The target was glycine cleavage system protein H from a Betaproteobacteria bacterium. Its site was a patch of strands with exposed nonpolar side chains, bordered by charged loops and the C-terminal tail.

The target sequence was: MELAQILAELPEDCLYAAEQDLWLRPEADEVVVGAVRFVVAHGDFMLFYPRPCEIPVMRERSLGVMETAKTAVAITCPISCTIIETNQAAQQNIDVVIQDPYGAGWLYRLKPMAWQDESMFLMGVKEYRDWLSAHHHERLRPIEQRHEELPPIDPQNVSY

The starting design, a three-helix minibinder of 63 residues, was: MTFEEAYREAQKLARELKKQGFSEYDAKQKVIDYIFEKYDKDLKFEGKLVYHALKFIKKLYSQ

Computed backbone of the complex, before any changes:
């Protein structure tokens, strides 16, 4: 998917957690959150494992796990929140996330705990387009190539 | 707790969940929840532990 198409597709009504590769759509006192198109297009997503509802999660902690064909990556919490709802359709069929990441492929509904203090970490669409354009070579690589590789801990569990 | 000790605990939990009849998906979800609850302070440690635990569970259920 070309950069120009990725930038044009970005919803105008979202905020963006650029380092976490997430979009956030504010709805009253909650936010709907999902993964941006370029990460789902290059991430080879297989399964979505969210953390349970009703628990508080601090910014930069894990909201859950996205399992890919080659690895598993944390979904990093973009703002301190309580998880109100997870998308059961995405849990049952990852294709909904891959095909419609900004609509039916949403992942979480969150209730922010410190929005006034933490919204400064989010970008509007214009700022995010500029940021992504400046970082596109790095961000358009497969998600496995962007994360630090961890060395094997137990040689008996490494099949090569 | 060392990584090796944490990994052995995750493996023990996964084996017990399989013995109880949980599906591979449900076992993975429960082990992930355990890891995040217990090791919430260090994202790198959590991520590494989750990565290895999921590979172990995949192997465990393929037998």
């Amino acid at each position: 998917m070309e950069l120009a198409q990725i930038l044009a597709e970005l919803p105008e009504d979202c905020l963006y957690a650029a380092e976490q590769d997430l979009w956030l759509r504010p709805e009253a006192d909650e936010v709907v959150v999902g993964a941006v198109r370029f990460v789902v297009a290059h991430g080879d997503f297989m399964l979505f494992y969210p953390r349970p509802c009703e628990i508080p999660v601090m910014r930069e902690r894990s909201l859950g796990v996205m399992e890919t064909a080659k690895t598993a990556v944390a979904i990093t919490c973009p703002i301190s929140c309580t998880i109100i709802e997870t998308n059961q359709a995405a849990q049952q069929n990852i294709d909904v996330v891959i095909q419609d990441p900004y609509g039916a492929g949403w992942l979480y509904r969150l209730k922010p705990m410190a929005w006034q203090d933490e919204s400064m970490f989010l970008m509007g669409v214009k700022e995010y387009r500029d940021w992504l354009s400046a970082h596109h070579h790095e961000r358009l690589r497969p998600i496995e190539q962007r994360h630090e590789e961890l060395p094997p801990i137990d040689p008996q569990n490494v099949s090569y | 707790m060392t990584f090796e000790e944490a990994y052995r605990e995750a493996q023990k939990l996964a084996r017990e969940l399989k013995k109880q009849g949980f599906s591979e998906y449900d076992a993975k979800q429960k082990v992930i929840d355990y890891i995040f609850e217990k090791y919430d302070k260090d994202l790198k440690f959590e991520g590494k532990l989750v990565y290895h635990a999921l590979k172990f569970i995949k192997k465990l259920y393929s037998q």

None of these binders was made or assayed, so every structure and outcome is a prediction. Each design was compared with the best so far, the reference. Replacements were always in the binder, and the residues they touched were the target's.

We begin with Lys41Ala + Tyr51His. The backbone of loop residue Lys41 had hydrogen-bonded to target Arg61, while Tyr51, in helix 3, rested on Thr71. The score was essentially unchanged. His51 kept that contact and added a hydrogen bond, perhaps offsetting the loop's lost bonds to Arg61.

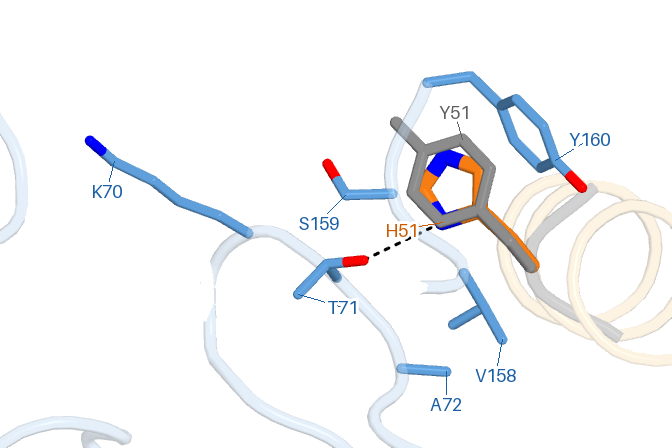
Tyr51His near target Thr71, with the old side chain gray, the new one orange and target residues blue. Throughout, dashed lines are the polar contacts of just the one model drawn; the text counts only contacts that most of the models share.

Asp40Ile + Tyr51Phe changed another loop residue whose backbone bonded to Arg61, and the same tyrosine on Thr71. This design was inferior by the score. Phe51 reached more of the target, but Ile40 lost the bond, possibly because a branched side chain suited the loop poorly.

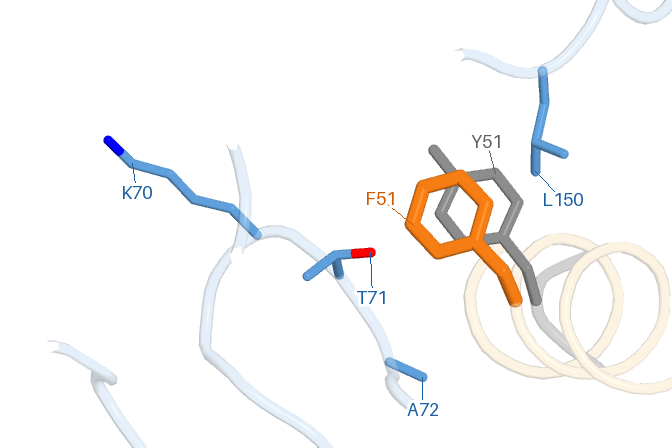
Tyr51Phe among target Lys70, Thr71, Ala72 and Leu150.

In Asp33Asn + Asp40Gly + His52Glu, the old residues had touched Pro52, Arg61 and Ile153, respectively. The result scored as inferior. Those contacts faded, the binder shifted, and Gly40 bonded to target Arg51 instead. Glycine may have loosened the loop.

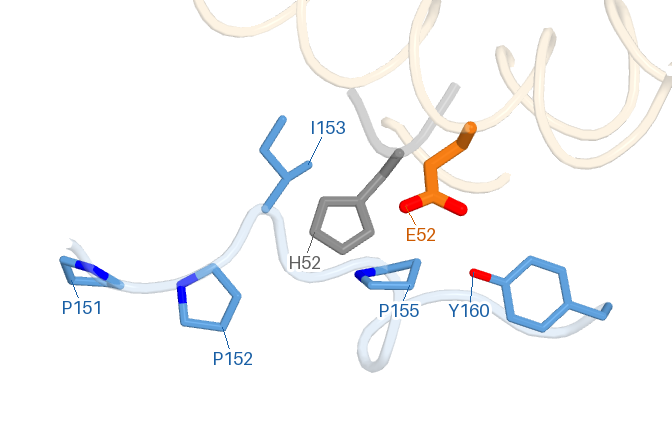
His52Glu near target Ile153 and Tyr160.

Glu4Val + Lys44Tyr + Leu54Asn replaced a glutamate without a steady partner, a lysine salt-bridged to Glu148, and a leucine grazing Val65, Glu67 and Ala72. It proved inferior by the score. The binder could not be placed reliably, so contacts offered no explanation.

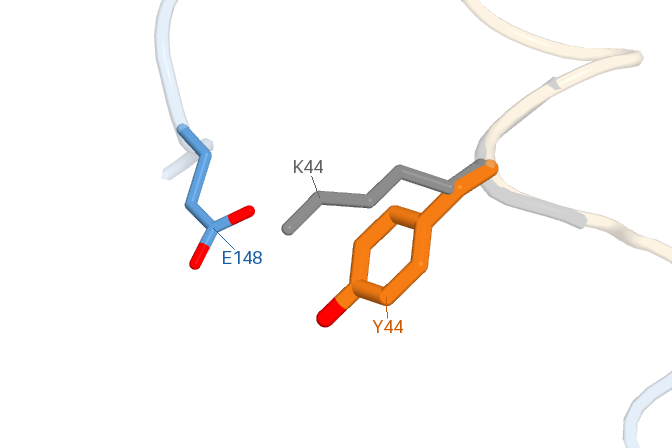
Lys44Tyr near target Glu148, overlaid on the reference's pose.

Next came Asp33Asn alone, in helix 2, where aspartate had lain against Pro52. By the score it was far superior, and it became the reference. Asn33 still touched Pro52, while binder Lys44 lost its salt bridge. The contacts did not explain the gain, though a neutral amide may be easier to bury than a charge.

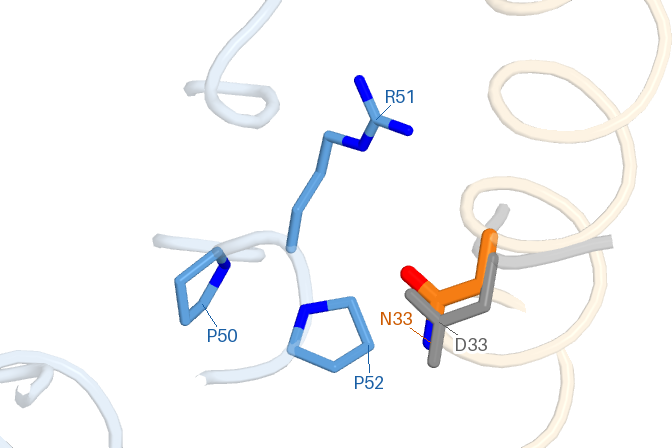
Asp33Asn beside target Pro50, Arg51 and Pro52.

Gln29Leu + Phe36Ile also lay in helix 2. Gln29 had touched Tyr49 and bonded to the Pro50 backbone; Phe36 had covered Arg51, Ser62, Gly64 and Val65. The pair scored as far superior and was carried forward. Leu29 lay against Tyr49 and Pro50, and Ile36 gave up Val65. Binder Asn33 took over the Pro50 bond, and binder Tyr25 bonded to Gln91. Leucine plausibly suited those two rings, though neither replacement was tried alone.

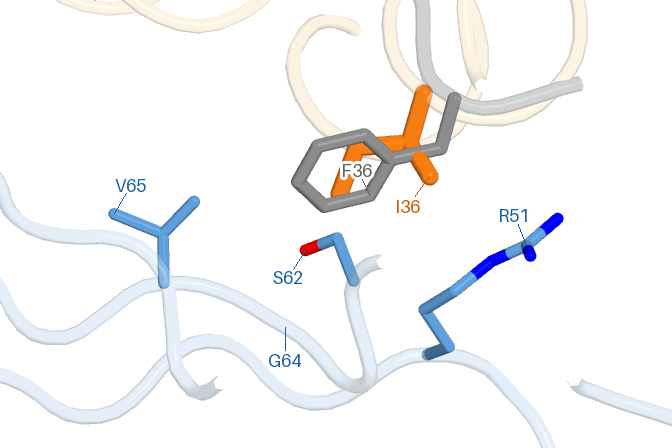
Phe36Ile with target Arg51, Ser62, Gly64 and Val65.

Before Tyr7Phe + Glu37Asp + Leu43Lys, one in each helix, Tyr7 had touched Ile153, Glu37 had grazed Arg51, and Leu43 had skimmed the Arg61 loop. This design was superior by the score and became the reference. Phe7 met Val158, Asp37 formed a salt bridge with Arg51, and Lys43 bonded to Thr76. Binder Asn33 also gained bonds to Arg51, suggesting a better polar match around that arginine.

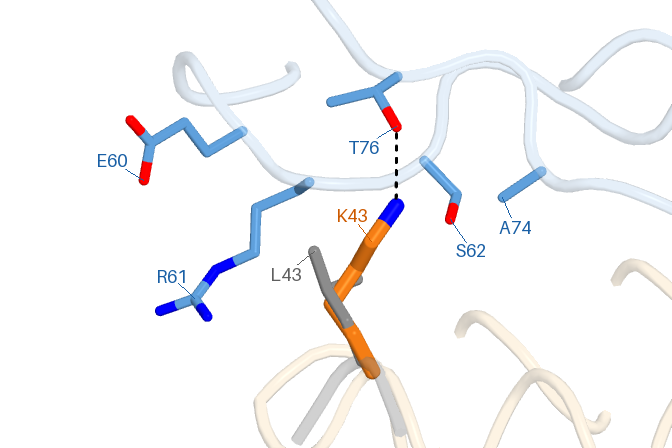
Leu43Lys near target Arg61 and Thr76.

Now consider Phe7Ile + Tyr25Asp + Lys41Arg. Phe7 had touched Val158, and Lys41 had brushed Arg61. Tyr25, in helix 2, had lain on Leu47 and Tyr49, bonding to Gln91 and the Phe48 backbone. The score rated this far inferior. Ile7 and Asp25 held no steady contacts, and binder Lys28 lost its salt bridge to Glu67. Lost aromatic packing probably hurt, as might the positive Arg41 sitting against Arg61.

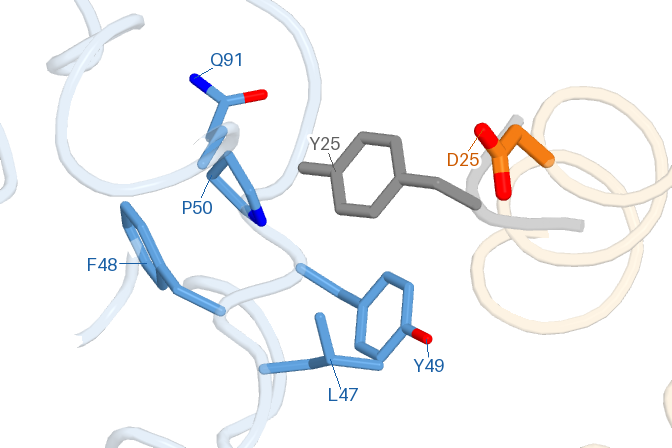
Tyr25Asp by target Leu47, Phe48, Tyr49 and Gln91.

Leu29Val shortened the side chain resting on Tyr49 and Pro50. It was far inferior by the score. Valine scarcely reached Tyr49, and binder Asn33 lost backbone-mediated bonds with Pro50 and Arg51. Being nonpolar was apparently not enough without leucine's reach.

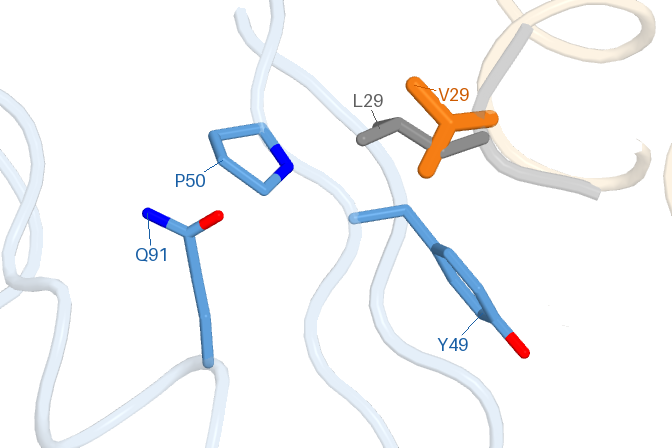
Leu29Val beside target Tyr49 and Pro50.

Arg8Glu + Tyr25Ser changed an arginine grazing Asn157 and the tyrosine over Leu47 and Tyr49. This scored as inferior. Neither new residue found a steady partner, and the binder shifted, its Lys28 and Leu29 leaving target Tyr49. Serine was probably too small to stand in for the ring.

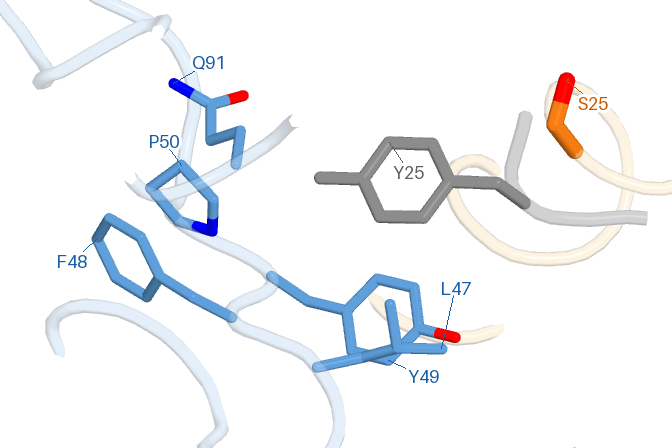
Tyr25Ser near target Leu47, Tyr49 and Gln91.

With Phe7Trp + Leu29Lys, the contacts at stake were Val158 for the first, and Tyr49 and Pro50 for the second. By the score, the pair was inferior. Trp7 engaged Ile153 and Asn157, and Lys29 kept Tyr49 and bonded to Gln91, but neighboring binder residues lost contacts with Leu47, Glu67 and Pro50. Gains along the tail seemingly could not repay disturbing helix 2.

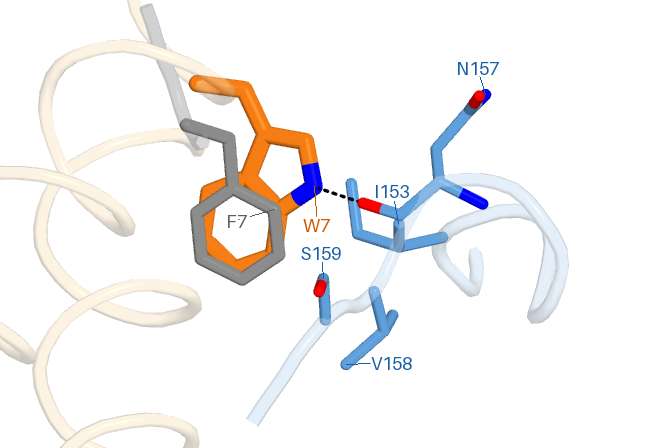
Phe7Trp with target Ile153, Asn157 and Val158.

Tyr25His + Glu46Val + Leu54Met replaced the tyrosine on Leu47 and Tyr49, a glutamate bonded to Ser62, and a leucine touching Glu67. The design came out inferior by the score. Met54 reached Tyr49, but His25 only brushed Gln91 and Val46 had no steady partner. Either loss could have been responsible.

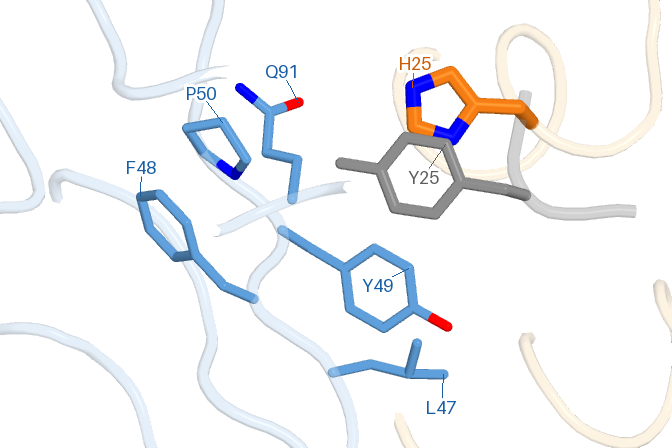
Tyr25His by target Leu47, Tyr49 and Gln91.

His52Glu + Lys59Glu changed two helix 3 residues bonded to Tyr160, the histidine also touching Ile153. The score stayed about level, and the reference stood. Neither glutamate held on to the target, suggesting that these tail contacts contributed little.

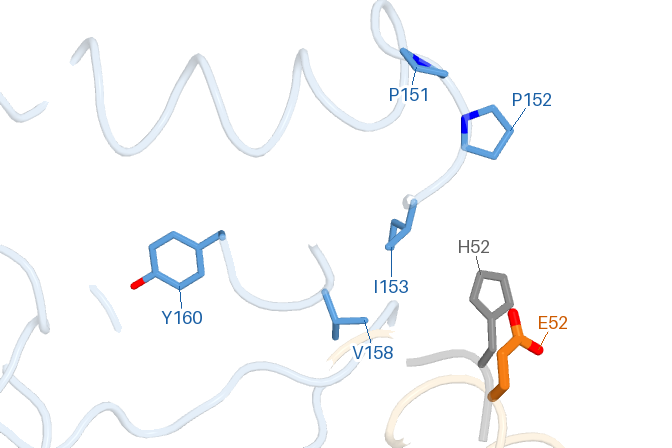
His52Glu beside target Ile153, Val158 and Tyr160.

Glu46Ile altered only the helix 3 residue hydrogen-bonded to Ser62. It scored as far inferior. Isoleucine made no steady contact, and binder Tyr25 and Asn33 lost interactions too. The glutamate's bond, which a hydrocarbon side chain cannot make, may have helped seat the whole binder.

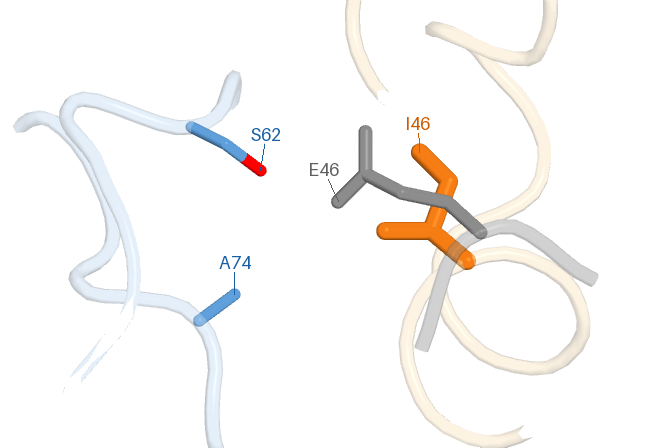
Glu46Ile near target Ser62 and Ala74.

Gln11Asn trimmed a helix 1 amide bonded to the Ser159 backbone. The design was comparable by the score and was not kept. The shorter asparagine lost the bond, which therefore seemed dispensable.

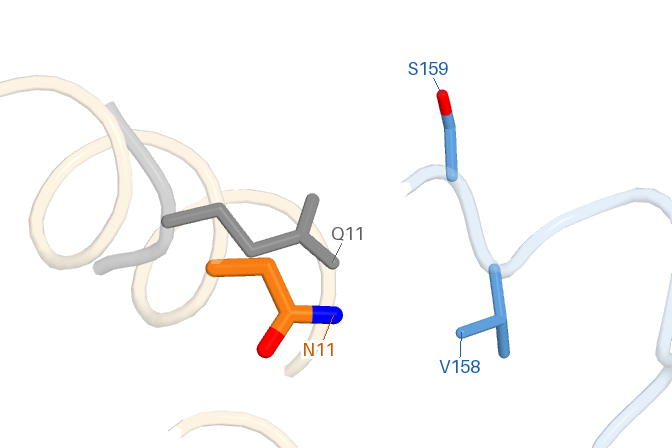
Gln11Asn beside target Val158 and Ser159.

Lys41Asp reversed a loop charge at the fringe of Arg61. The score hardly moved, leaving the reference in place. Aspartate likewise only grazed the arginine, perhaps too loosely for the opposite charges to pay off.

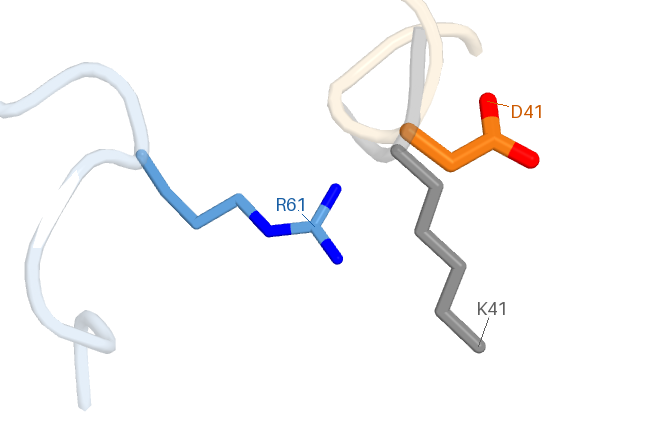
Lys41Asp with target Arg61.

Asn33Ser replaced the amide bonded to Arg51 and the Pro50 backbone. By the score, it was far inferior. Serine merely brushed Arg51 and Pro52, presumably being too short to sustain those bonds.

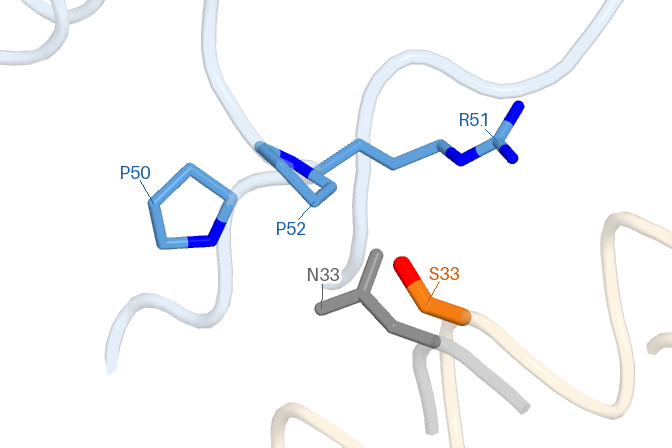
Asn33Ser near target Pro50, Arg51 and Pro52.

In Phe3Val + Leu54Tyr + Lys55Arg, Phe3 had lacked a steady partner, Leu54 had touched Glu67, and Lys55 had rested on Tyr160. The combination was far inferior by the score. Val3 reached Ile153 and Tyr54 spread across Tyr49, Val65, Glu67 and Ala72, but Arg55 left Tyr160 and binder Asn33 lost its Pro50 bond. The bulky tyrosine may have crowded helix 2.

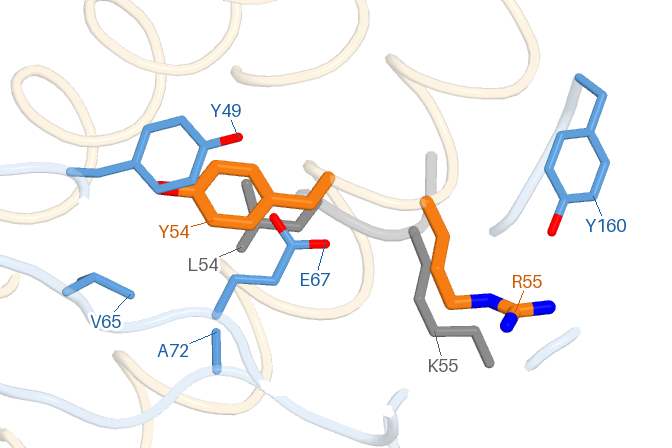
Leu54Tyr + Lys55Arg among target Tyr49, Val65, Glu67 and Tyr160.

The best design thus carried Tyr7Phe + Gln29Leu + Asp33Asn + Phe36Ile + Glu37Asp + Leu43Lys. It was far superior to the start by the score, with a confidently predicted interface.

Its sequence was: MTFEEAFREAQKLARELKKQGFSEYDAKLKVINYIIDKYDKDKKFEGKLVYHALKFIKKLYSQ

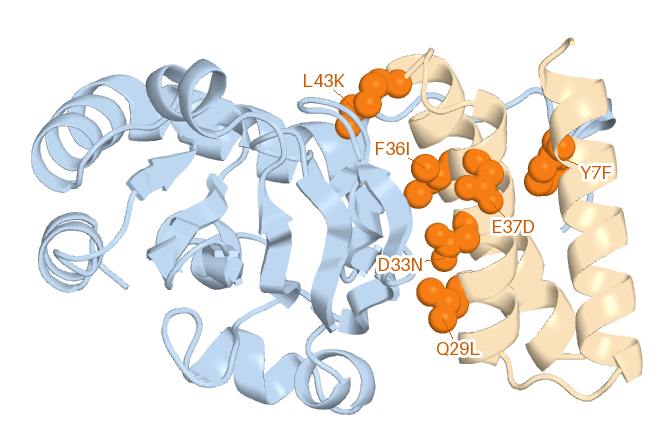
The final complex, with the target pale blue, the binder pale orange and the replaced side chains as orange spheres.

So what did this target want? The predictions favored an interface carried by binder helix 2: a full-length leucine at 29 against target Tyr49 and Pro50, and a neutral asparagine at 33 bonding to Pro50 and Arg51. In helix 3, they favored glutamate at 46, bonding to target Ser62. Single replacements supported all three.

Binder Tyr25 and the salt bridge from Lys28 to target Glu67 also looked important, though both were lost only in combined changes. Likewise, a nonpolar Ile36, an acidic Asp37 and a hydrogen-bonding Lys43 were favored in the binder only as parts of groups. Binder position 41 and several contacts with the target's tail were forgiving. The predictions argued against smaller or charged residues at binder positions 25, 29 and 33, against nonpolar ones at 46, and against adding contacts elsewhere at the expense of helix 2.